# Fitting a nanobody to archaeal Rpo5

The starting design is a nanobody that lies against archaeal Rpo5, a subunit of DNA-directed RNA polymerase, using its framework as well as all three CDR loops.

Target sequence: MKKIDPTHHELVPEHVVLEEEEVEDLLQIYNITRDKLPLIKAADPVVKAIGARPGQVVKIIRRGSPAGEAVTYRLIIK

Starting nanobody: QVQLQESGGGLVQAGGSLRLSCAASGSVSDDDAMGWYRQAPGKQREFVAISADDYTSYAGSVKGRFTISRDNAKNTVYLQMNSLEPEDTAVYYCNVITEDGSYWGQGTQVTVSA

Co-folded model of the target and the binder:
């Protein structure tokens, strides 16, 4: 049985690990601390597939919505 | 529940060093993100450093001068601050983020004199 790569499945949005400078910029713009971000588990199949670790922030990009491209951010926790 | 207690703050001359400690009580794993933030009067609380498992990261303003380290046997995170500058003056806060919530310490004052 061929293993499905969750990062390339049509219904799975793109996940990109942010560089720390990008995280600092994001949090400063919104005037929040990292702990205020919505969370995603390190065990999430897409998080595992991209090699992301607890403490990092992922940018999630959803395309094809009626409003166009939607971007959200999540903090990885165990 | 997690309780955090910072220590090690104080008054130091520019160019000097301080080491902060943050002891955690309660259920904290080495995969939980623990970190340091700071807040100067009239400014927003800003990120300093984070440690989770073998991942560490630093704010650009402190990179190369500050080092976060962790003693998981003691549930303690440290911040070694070298080459301190007056603009490092702030209350430094410890934070831990678990699946059950975000927890903050009471803070420790660091004052760097010219």
């Amino acid at each position: 049985m061929k293993k499905i790569d969750p990062t390339h499945h049509e219904l799975v949005p793109e996940h990109v690990v942010l560089e720390e400078e990008e995280v600092e910029d994001l949090l400063q713009i919104y005037n929040i601390t990292r702990d205020k971000l919505p969370l995603i588990k390190a065990a999430d199949p897409v998080v595992k597939a991209i090699g992301a670790r607890p403490g990092q922030v992922v940018k999630i990009i959803r395309r094809g919505s009626p409003a166009g491209e939607a971007v959200t951010y999540r903090l990885i926790i165990k | 529940q997690v309780q955090l207690q910072e220590s090690g703050g104080g008054l130091v001359q520019a160019g000097g060093s301080l080491r902060l400690s943050c002891a955690a009580s309660g259920s904290v794993s080495d995969d939980d993100a623990m970190g340091w933030y700071r807040q100067a009067p009239g400014k927003q609380r800003e990120f300093v450093a984070i440690s989770a498992d073998d991942y560490t990261s630093y704010a650009g303003s402190v990179k190369g001068r500050f080092t976060i380290s962790r003693d998981n046997a003691k549930n303690t995170v440290y911040l070694q601050m070298n080459s301190l500058e007056p603009e490092d003056t702030a209350v430094y806060y410890c934070n831990v983020i678990t699946e059950d919530g975000s927890y903050w310490g009471q803070g420790t004052q660091v004052t760097v004199s010219a």

Numbering runs sequentially along each chain, not by an antibody scheme. All structures here are models, and their effects on binding are computed rather than measured.

CDR1 reaches target Lys78, while CDR2 covers target Glu20 and the stretch from Arg53 to Gln56. CDR3 meets target Asp35, Lys41 and Leu75, and the framework rests mainly against target Asn31, Thr33, Arg34 and Asp35. Every substitution is in the nanobody, and each variant is compared with the parent sequence, meaning the best design so far.

## CDR2 and the edges of the site

What does Ile50Asp + Tyr55His do, given that Ile50 rests on target Arg34 and Tyr55 on target Gly55 and Gln56? It is predicted to be very harmful. The nanobody can no longer be placed reliably, so contacts offer no explanation, though lost nonpolar surface may contribute.

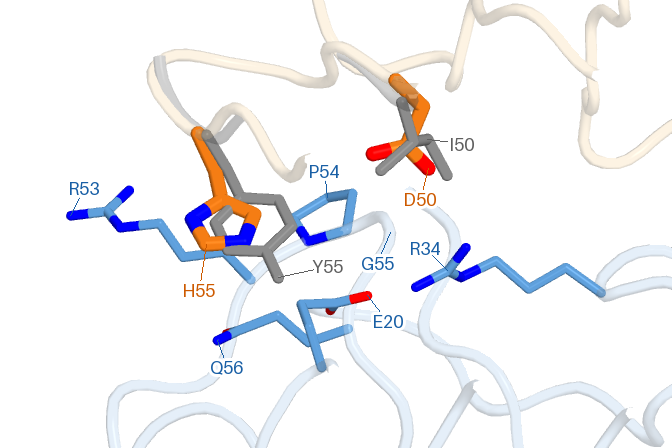
Ile50Asp + Tyr55His near target Glu20, Arg34 and Arg53 to Gln56, with old side chains gray, new ones orange and target residues blue. These views use one predicted model apiece and draw its polar contacts as dashes; some don't hold up in repeat predictions, and the text doesn't count them.

Asp31 touches target Lys78, and Ala59 grazes target Glu24, so how does Asp31Trp + Ala59Tyr fare? Predicted binding is essentially unchanged. The rings lean on those same partners, but binder Ile50 leaves target Arg34, perhaps offsetting any benefit.

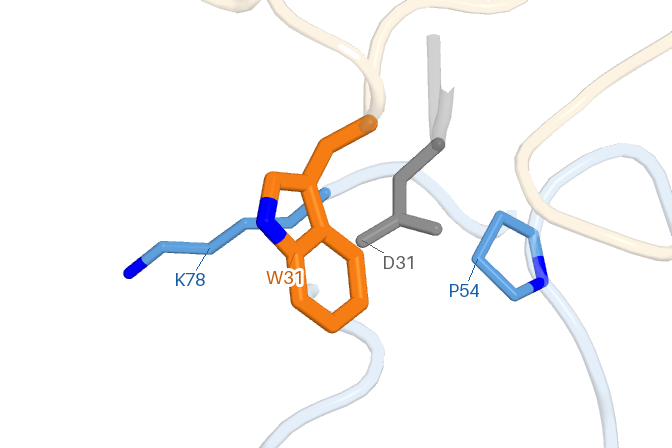
Asp31Trp beside target Pro54 and Lys78.

Does Asp100Tyr matter, at a CDR3 position with no lasting target contact? It is predicted to be harmless but no help. The tyrosine finds no steady partner either, which probably explains why.

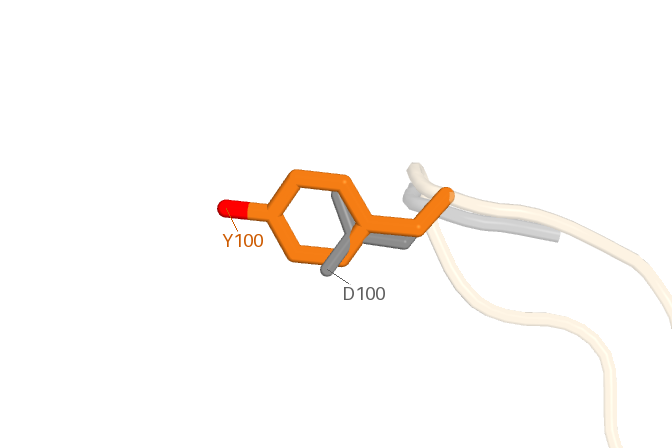
Asp100Tyr, with no target residue close enough to draw.

What about Tyr58Arg, where the tyrosine only skims target Glu20 and Glu24? Predicted affinity stays about level. Arginine engages the two acids just as faintly, apparently too little for its charge to count.

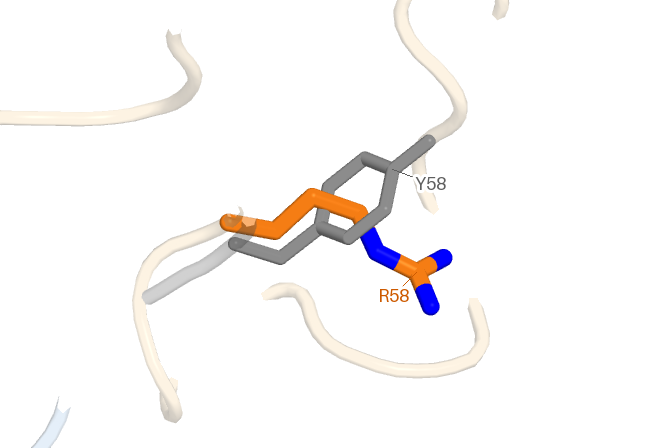
Tyr58Arg, shown without target residues.

Ser57 sits against target Glu20 and hydrogen-bonds to it, so what follows from Ser57Gly? Predicted binding is improved, and the substitution joins the parent sequence. Glycine hardly reaches the glutamate, so its own contacts do not explain the gain. It may leave room for binder Tyr55, which hydrogen-bonds to target Glu20 in the updated model.

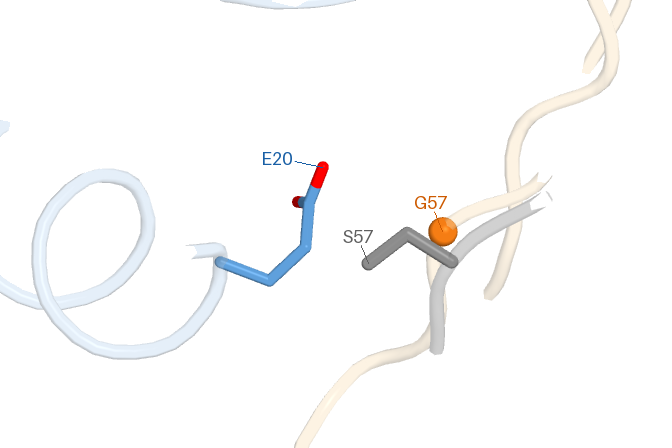
Ser57Gly beside target Glu20.

How does Ala52Asn + Tyr55Leu compare, when Ala52 touches target Pro54 and Tyr55 meets target Glu20, Arg53, Gly55 and Gln56? The predicted loss is large, and no dependable binding arrangement emerges. Leucine cannot supply the tyrosine's hydrogen bond, and asparagine may crowd the proline, but the effects cannot be separated.

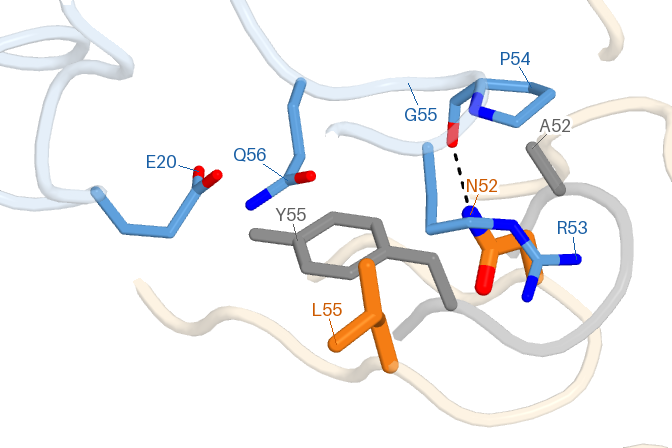
Ala52Asn + Tyr55Leu near target Glu20 and Arg53 to Gln56.

With Asp54 now just brushing target Arg53, and Tyr58 target Glu20, what comes of Asp54Lys + Tyr58Phe? Predicted affinity hardly moves. A few contacts come and go elsewhere, but both new residues remain peripheral, which may be why even a charge reversal is tolerated.

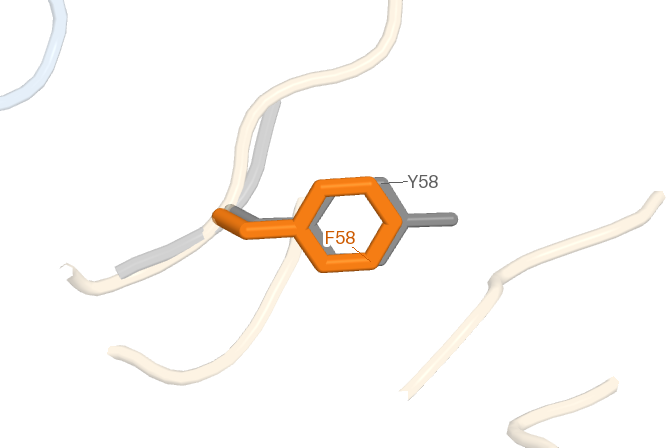
Tyr58Phe, with no target residue near enough to show.

Asp53 lies against target Pro54; what does lengthening it through Asp53Glu do? Predicted binding is about the same. Glutamate keeps that contact and adds salt bridges to target Arg53 and Lys78. Surface ion pairs often barely repay the cost of displacing water, as may happen here.

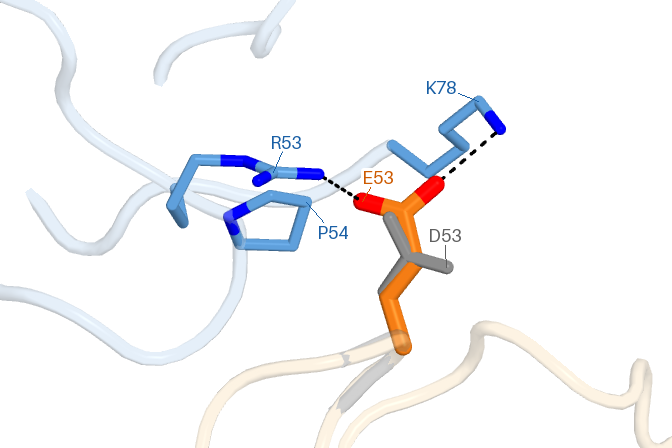
Asp53Glu with target Arg53, Pro54 and Lys78.

What happens with Gly57Leu + Ser102Tyr, where Gly57 scarcely meets target Glu20 and Ser102 hydrogen-bonds to target Asp35? Predicted affinity is far lower. Leu57 presses on target Glu20 and Gly55, Tyr102 meets target Asp35 and Leu39 without the hydrogen bond, and the nanobody shifts. One or both replacements are probably too bulky.

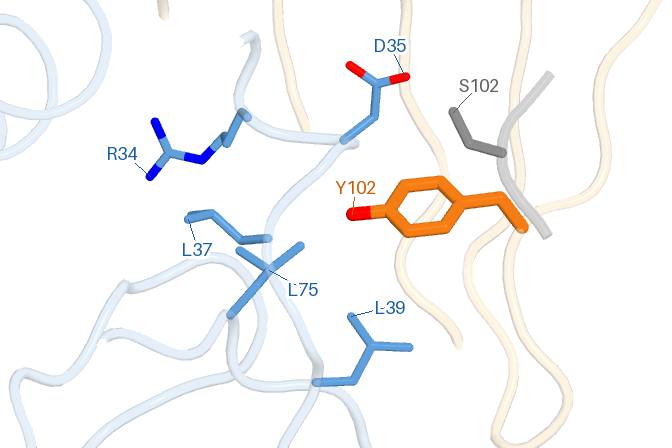
Ser102Tyr among target Arg34, Asp35, Leu37, Leu39 and Leu75.

## Around target Pro54 and Leu75

Ala33 in CDR1 has no steady partner on the target, so does Ala33Leu make a difference? It brings a predicted gain and is carried forward alongside Ser57Gly. Leucine reaches target Pro54, Gly55, Leu75 and Ile77, probably covering a largely nonpolar patch that alanine is too short to reach.

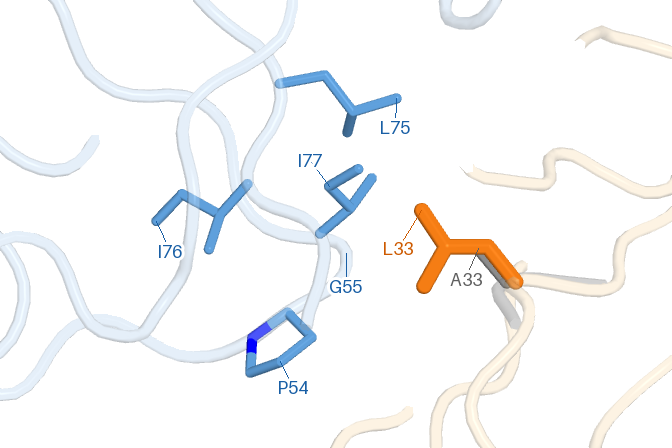
Ala33Leu with target Pro54, Gly55 and Leu75 to Ile77.

What of Asp54Ser, given the aspartate's slight contact with target Arg53? The predicted effect is neutral. Residue 54 gains a backbone hydrogen bond with that arginine, perhaps merely replacing one with water.

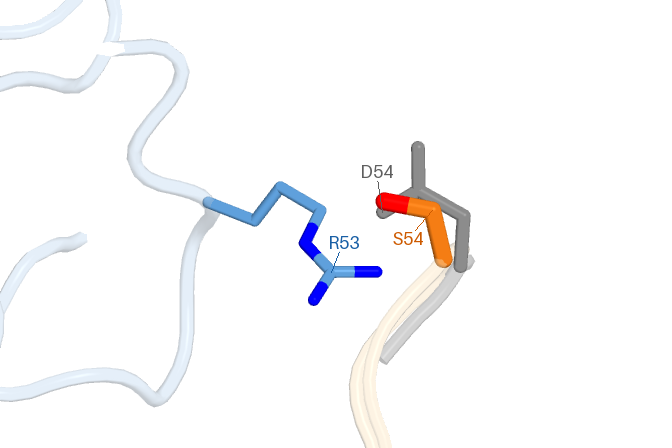
Asp54Ser beside target Arg53.

Asp100 still lacks a stable target contact; how does Asp100Tyr behave with Leu33 in place? Again predicted binding is unchanged, presumably because the ring remains unengaged.

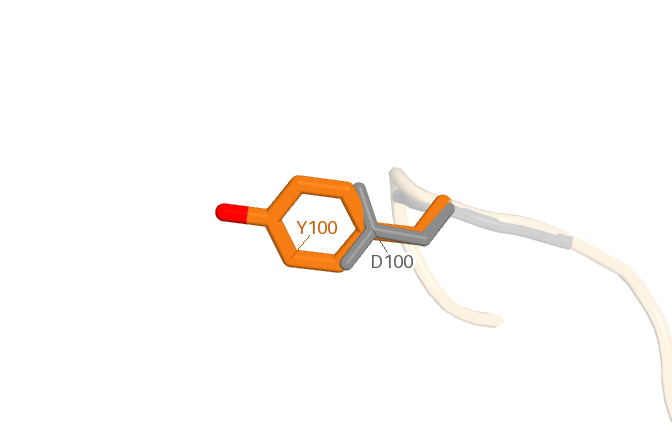
Asp100Tyr, drawn without target neighbors.

Leu33 covers the patch around target Leu75, and Asn95 grazes target Asp35, so what does Leu33Asn + Asn95Tyr do? Predicted affinity is similar, and the parent sequence keeps Leu33. Asn33 touches target Leu75 and hydrogen-bonds to the backbone of target Gly55 and Ile76, while Tyr95 skims target Arg34. Framework contacts with target Asn31 and Thr33 loosen. The new hydrogen bonds may stand in for leucine's nonpolar contact, though the paired substitution leaves this uncertain.

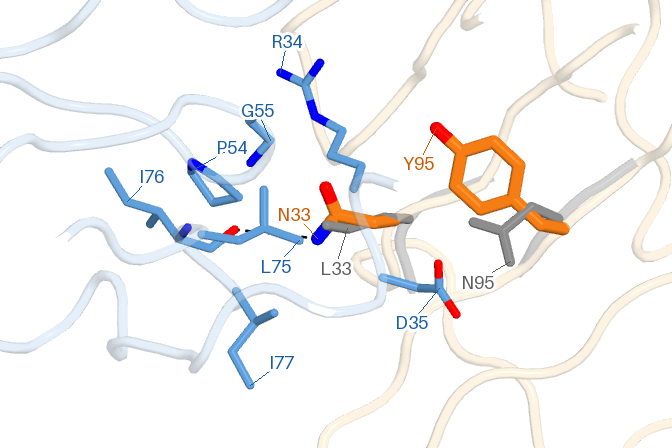
Leu33Asn + Asn95Tyr near target Arg34, Asp35, Gly55, Leu75 and Ile76.

## The target's acids and lysines

How does Ala59Arg + Thr98Tyr fare, when Ala59 only brushes target Glu24 and Thr98 target Leu39? Predicted binding is reduced. Arg59 settles against the glutamate and Tyr98 stays marginal, while binder Trp104 loses its hydrogen bond to target Asp35. That indirect cost may be the cause, but neither substitution can be singled out.

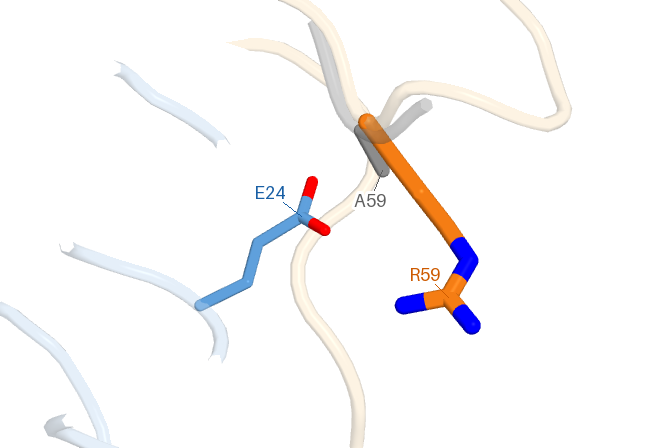
Ala59Arg beside target Glu24.

Tyr55 hydrogen-bonds to target Glu20 and lies across target Gly55 and Gln56; what does Tyr55Val do alone? It causes a large predicted loss. Valine gives up those contacts and touches only target Arg53. Both earlier variants lacking this tyrosine also fare badly, suggesting that its flat ring and far-reaching hydroxyl suit the site.

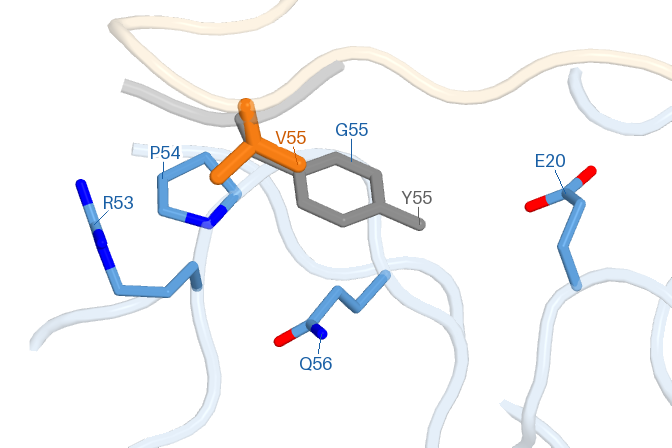
Tyr55Val with target Glu20 and Arg53 to Gln56.

Asp31 forms a salt bridge with target Lys78 in the parent sequence, so what is the effect of Asp31Asn? It is predicted to be harmless, without a gain. Asparagine keeps the contact but not the ion pair, implying that this charge contributes little.

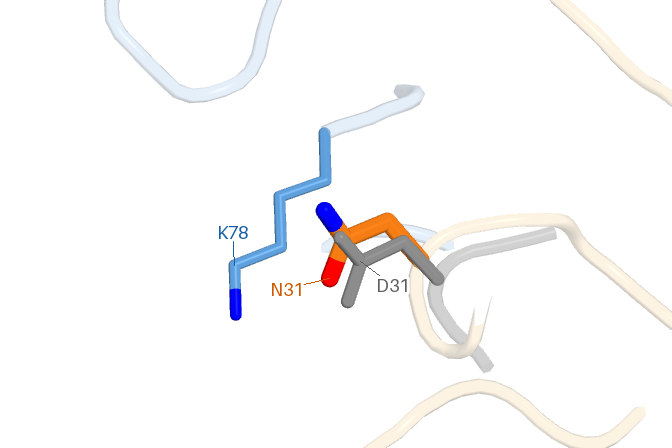
Asp31Asn beside target Lys78.

What results from Gly57Asp + Ile97Leu, with Gly57 just within reach of target Glu20 and Ile97 against target Asp35 and Leu75? Predicted affinity is much lower. Leu97 keeps those partners and adds target Ile77, but Asp57 puts negative charge beside target Glu20, which loses its hydrogen bond to binder Tyr55. New salt bridges elsewhere do not compensate. Repulsion or crowding at position 57 seems the likelier cause, although it is not isolated.

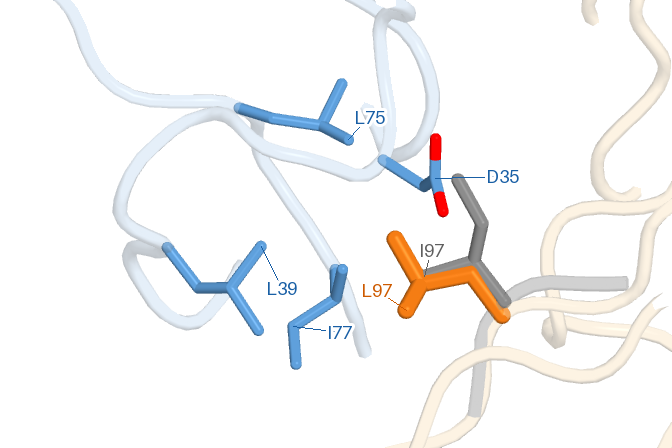
Ile97Leu among target Asp35, Leu39, Leu75 and Ile77.

How does the interface respond to Ser102Asp, which replaces a hydrogen-bond partner of target Asp35? Predicted binding is sharply reduced. Two carboxylates now sit close together, and neither position 102 nor binder Trp104 hydrogen-bonds to the target aspartate. Together with the earlier tyrosine variant, this suggests a need for a small, neutral donor.

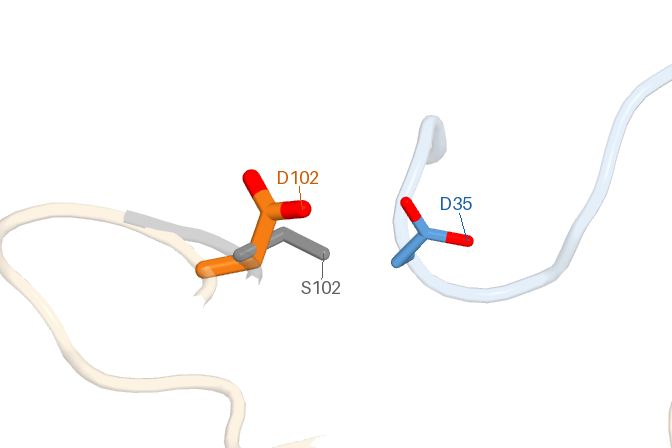
Ser102Asp beside target Asp35.

Ala52 touches target Pro54, while Glu99 contacts target Ile77 and forms a salt bridge with target Lys41, so what does Ala52Gly + Glu99Trp do? The pair is predicted to be helpful, and both substitutions are kept. Trp99 spreads over target Leu39, Ile40, Lys41 and Ile77. Gly52 mostly withdraws from target Pro54, and binder Asp53 engages that proline along with target Arg53 and Lys78. Binder Asp31 loses its salt bridge, and binder Arg45 its contact with target Thr33. The gain could come from surface buried by the indole, a resettled CDR2, or both.

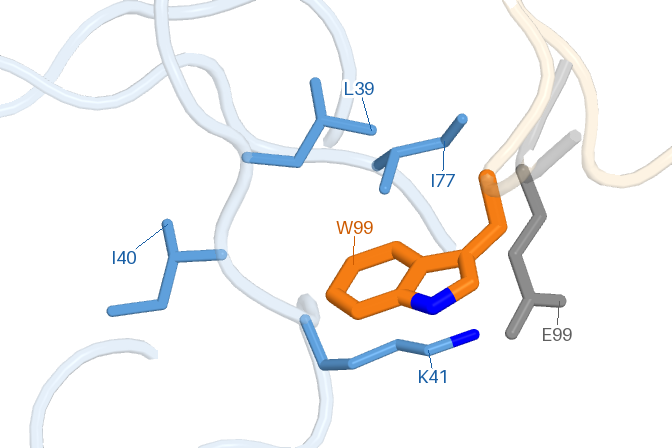
Glu99Trp with target Leu39, Ile40, Lys41 and Ile77.

## The whole interface

The best design overall carries Ala33Leu + Ala52Gly + Ser57Gly + Glu99Trp. Its predicted binding is greatly improved over the start, and its interface is modelled with confidence.

Final nanobody: QVQLQESGGGLVQAGGSLRLSCAASGSVSDDDLMGWYRQAPGKQREFVAISGDDYTGYAGSVKGRFTISRDNAKNTVYLQMNSLEPEDTAVYYCNVITWDGSYWGQGTQVTVSA

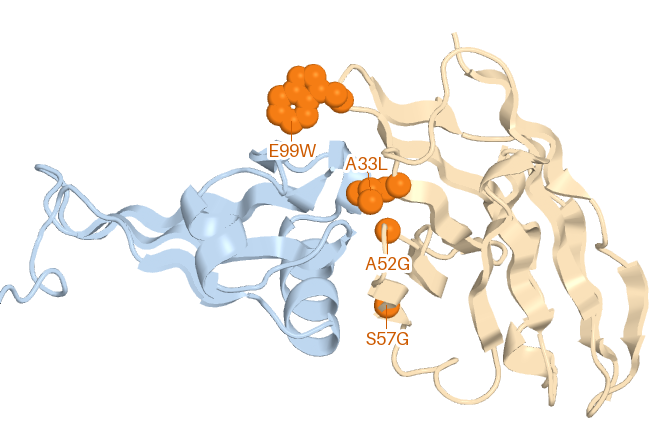
The final complex, with the target pale blue, the binder pale orange and side chains that differ from the start as orange spheres.

The predictions favor a binder that keeps two anchors: Tyr55, reaching target Glu20 across target Gly55 and Gln56, and Ser102, which joins framework Trp104 in hydrogen-bonding to target Asp35. They also favor a side chain at binder position 33 long enough to reach the patch around target Leu75, with leucine serving and asparagine a possible alternative. Glycine is preferred at binder position 57, and a broad aromatic at 99 is favored when paired with glycine at 52.

Changes at binder positions 31, 53, 54, 58 and 100 make little predicted difference, even when they add or remove salt bridges. The predictions argue against replacing Tyr55 or placing an acid at binder position 102, beside target Asp35. Less directly, through paired substitutions, they also discourage an acid at binder position 57 and bulk at either 57 or 102.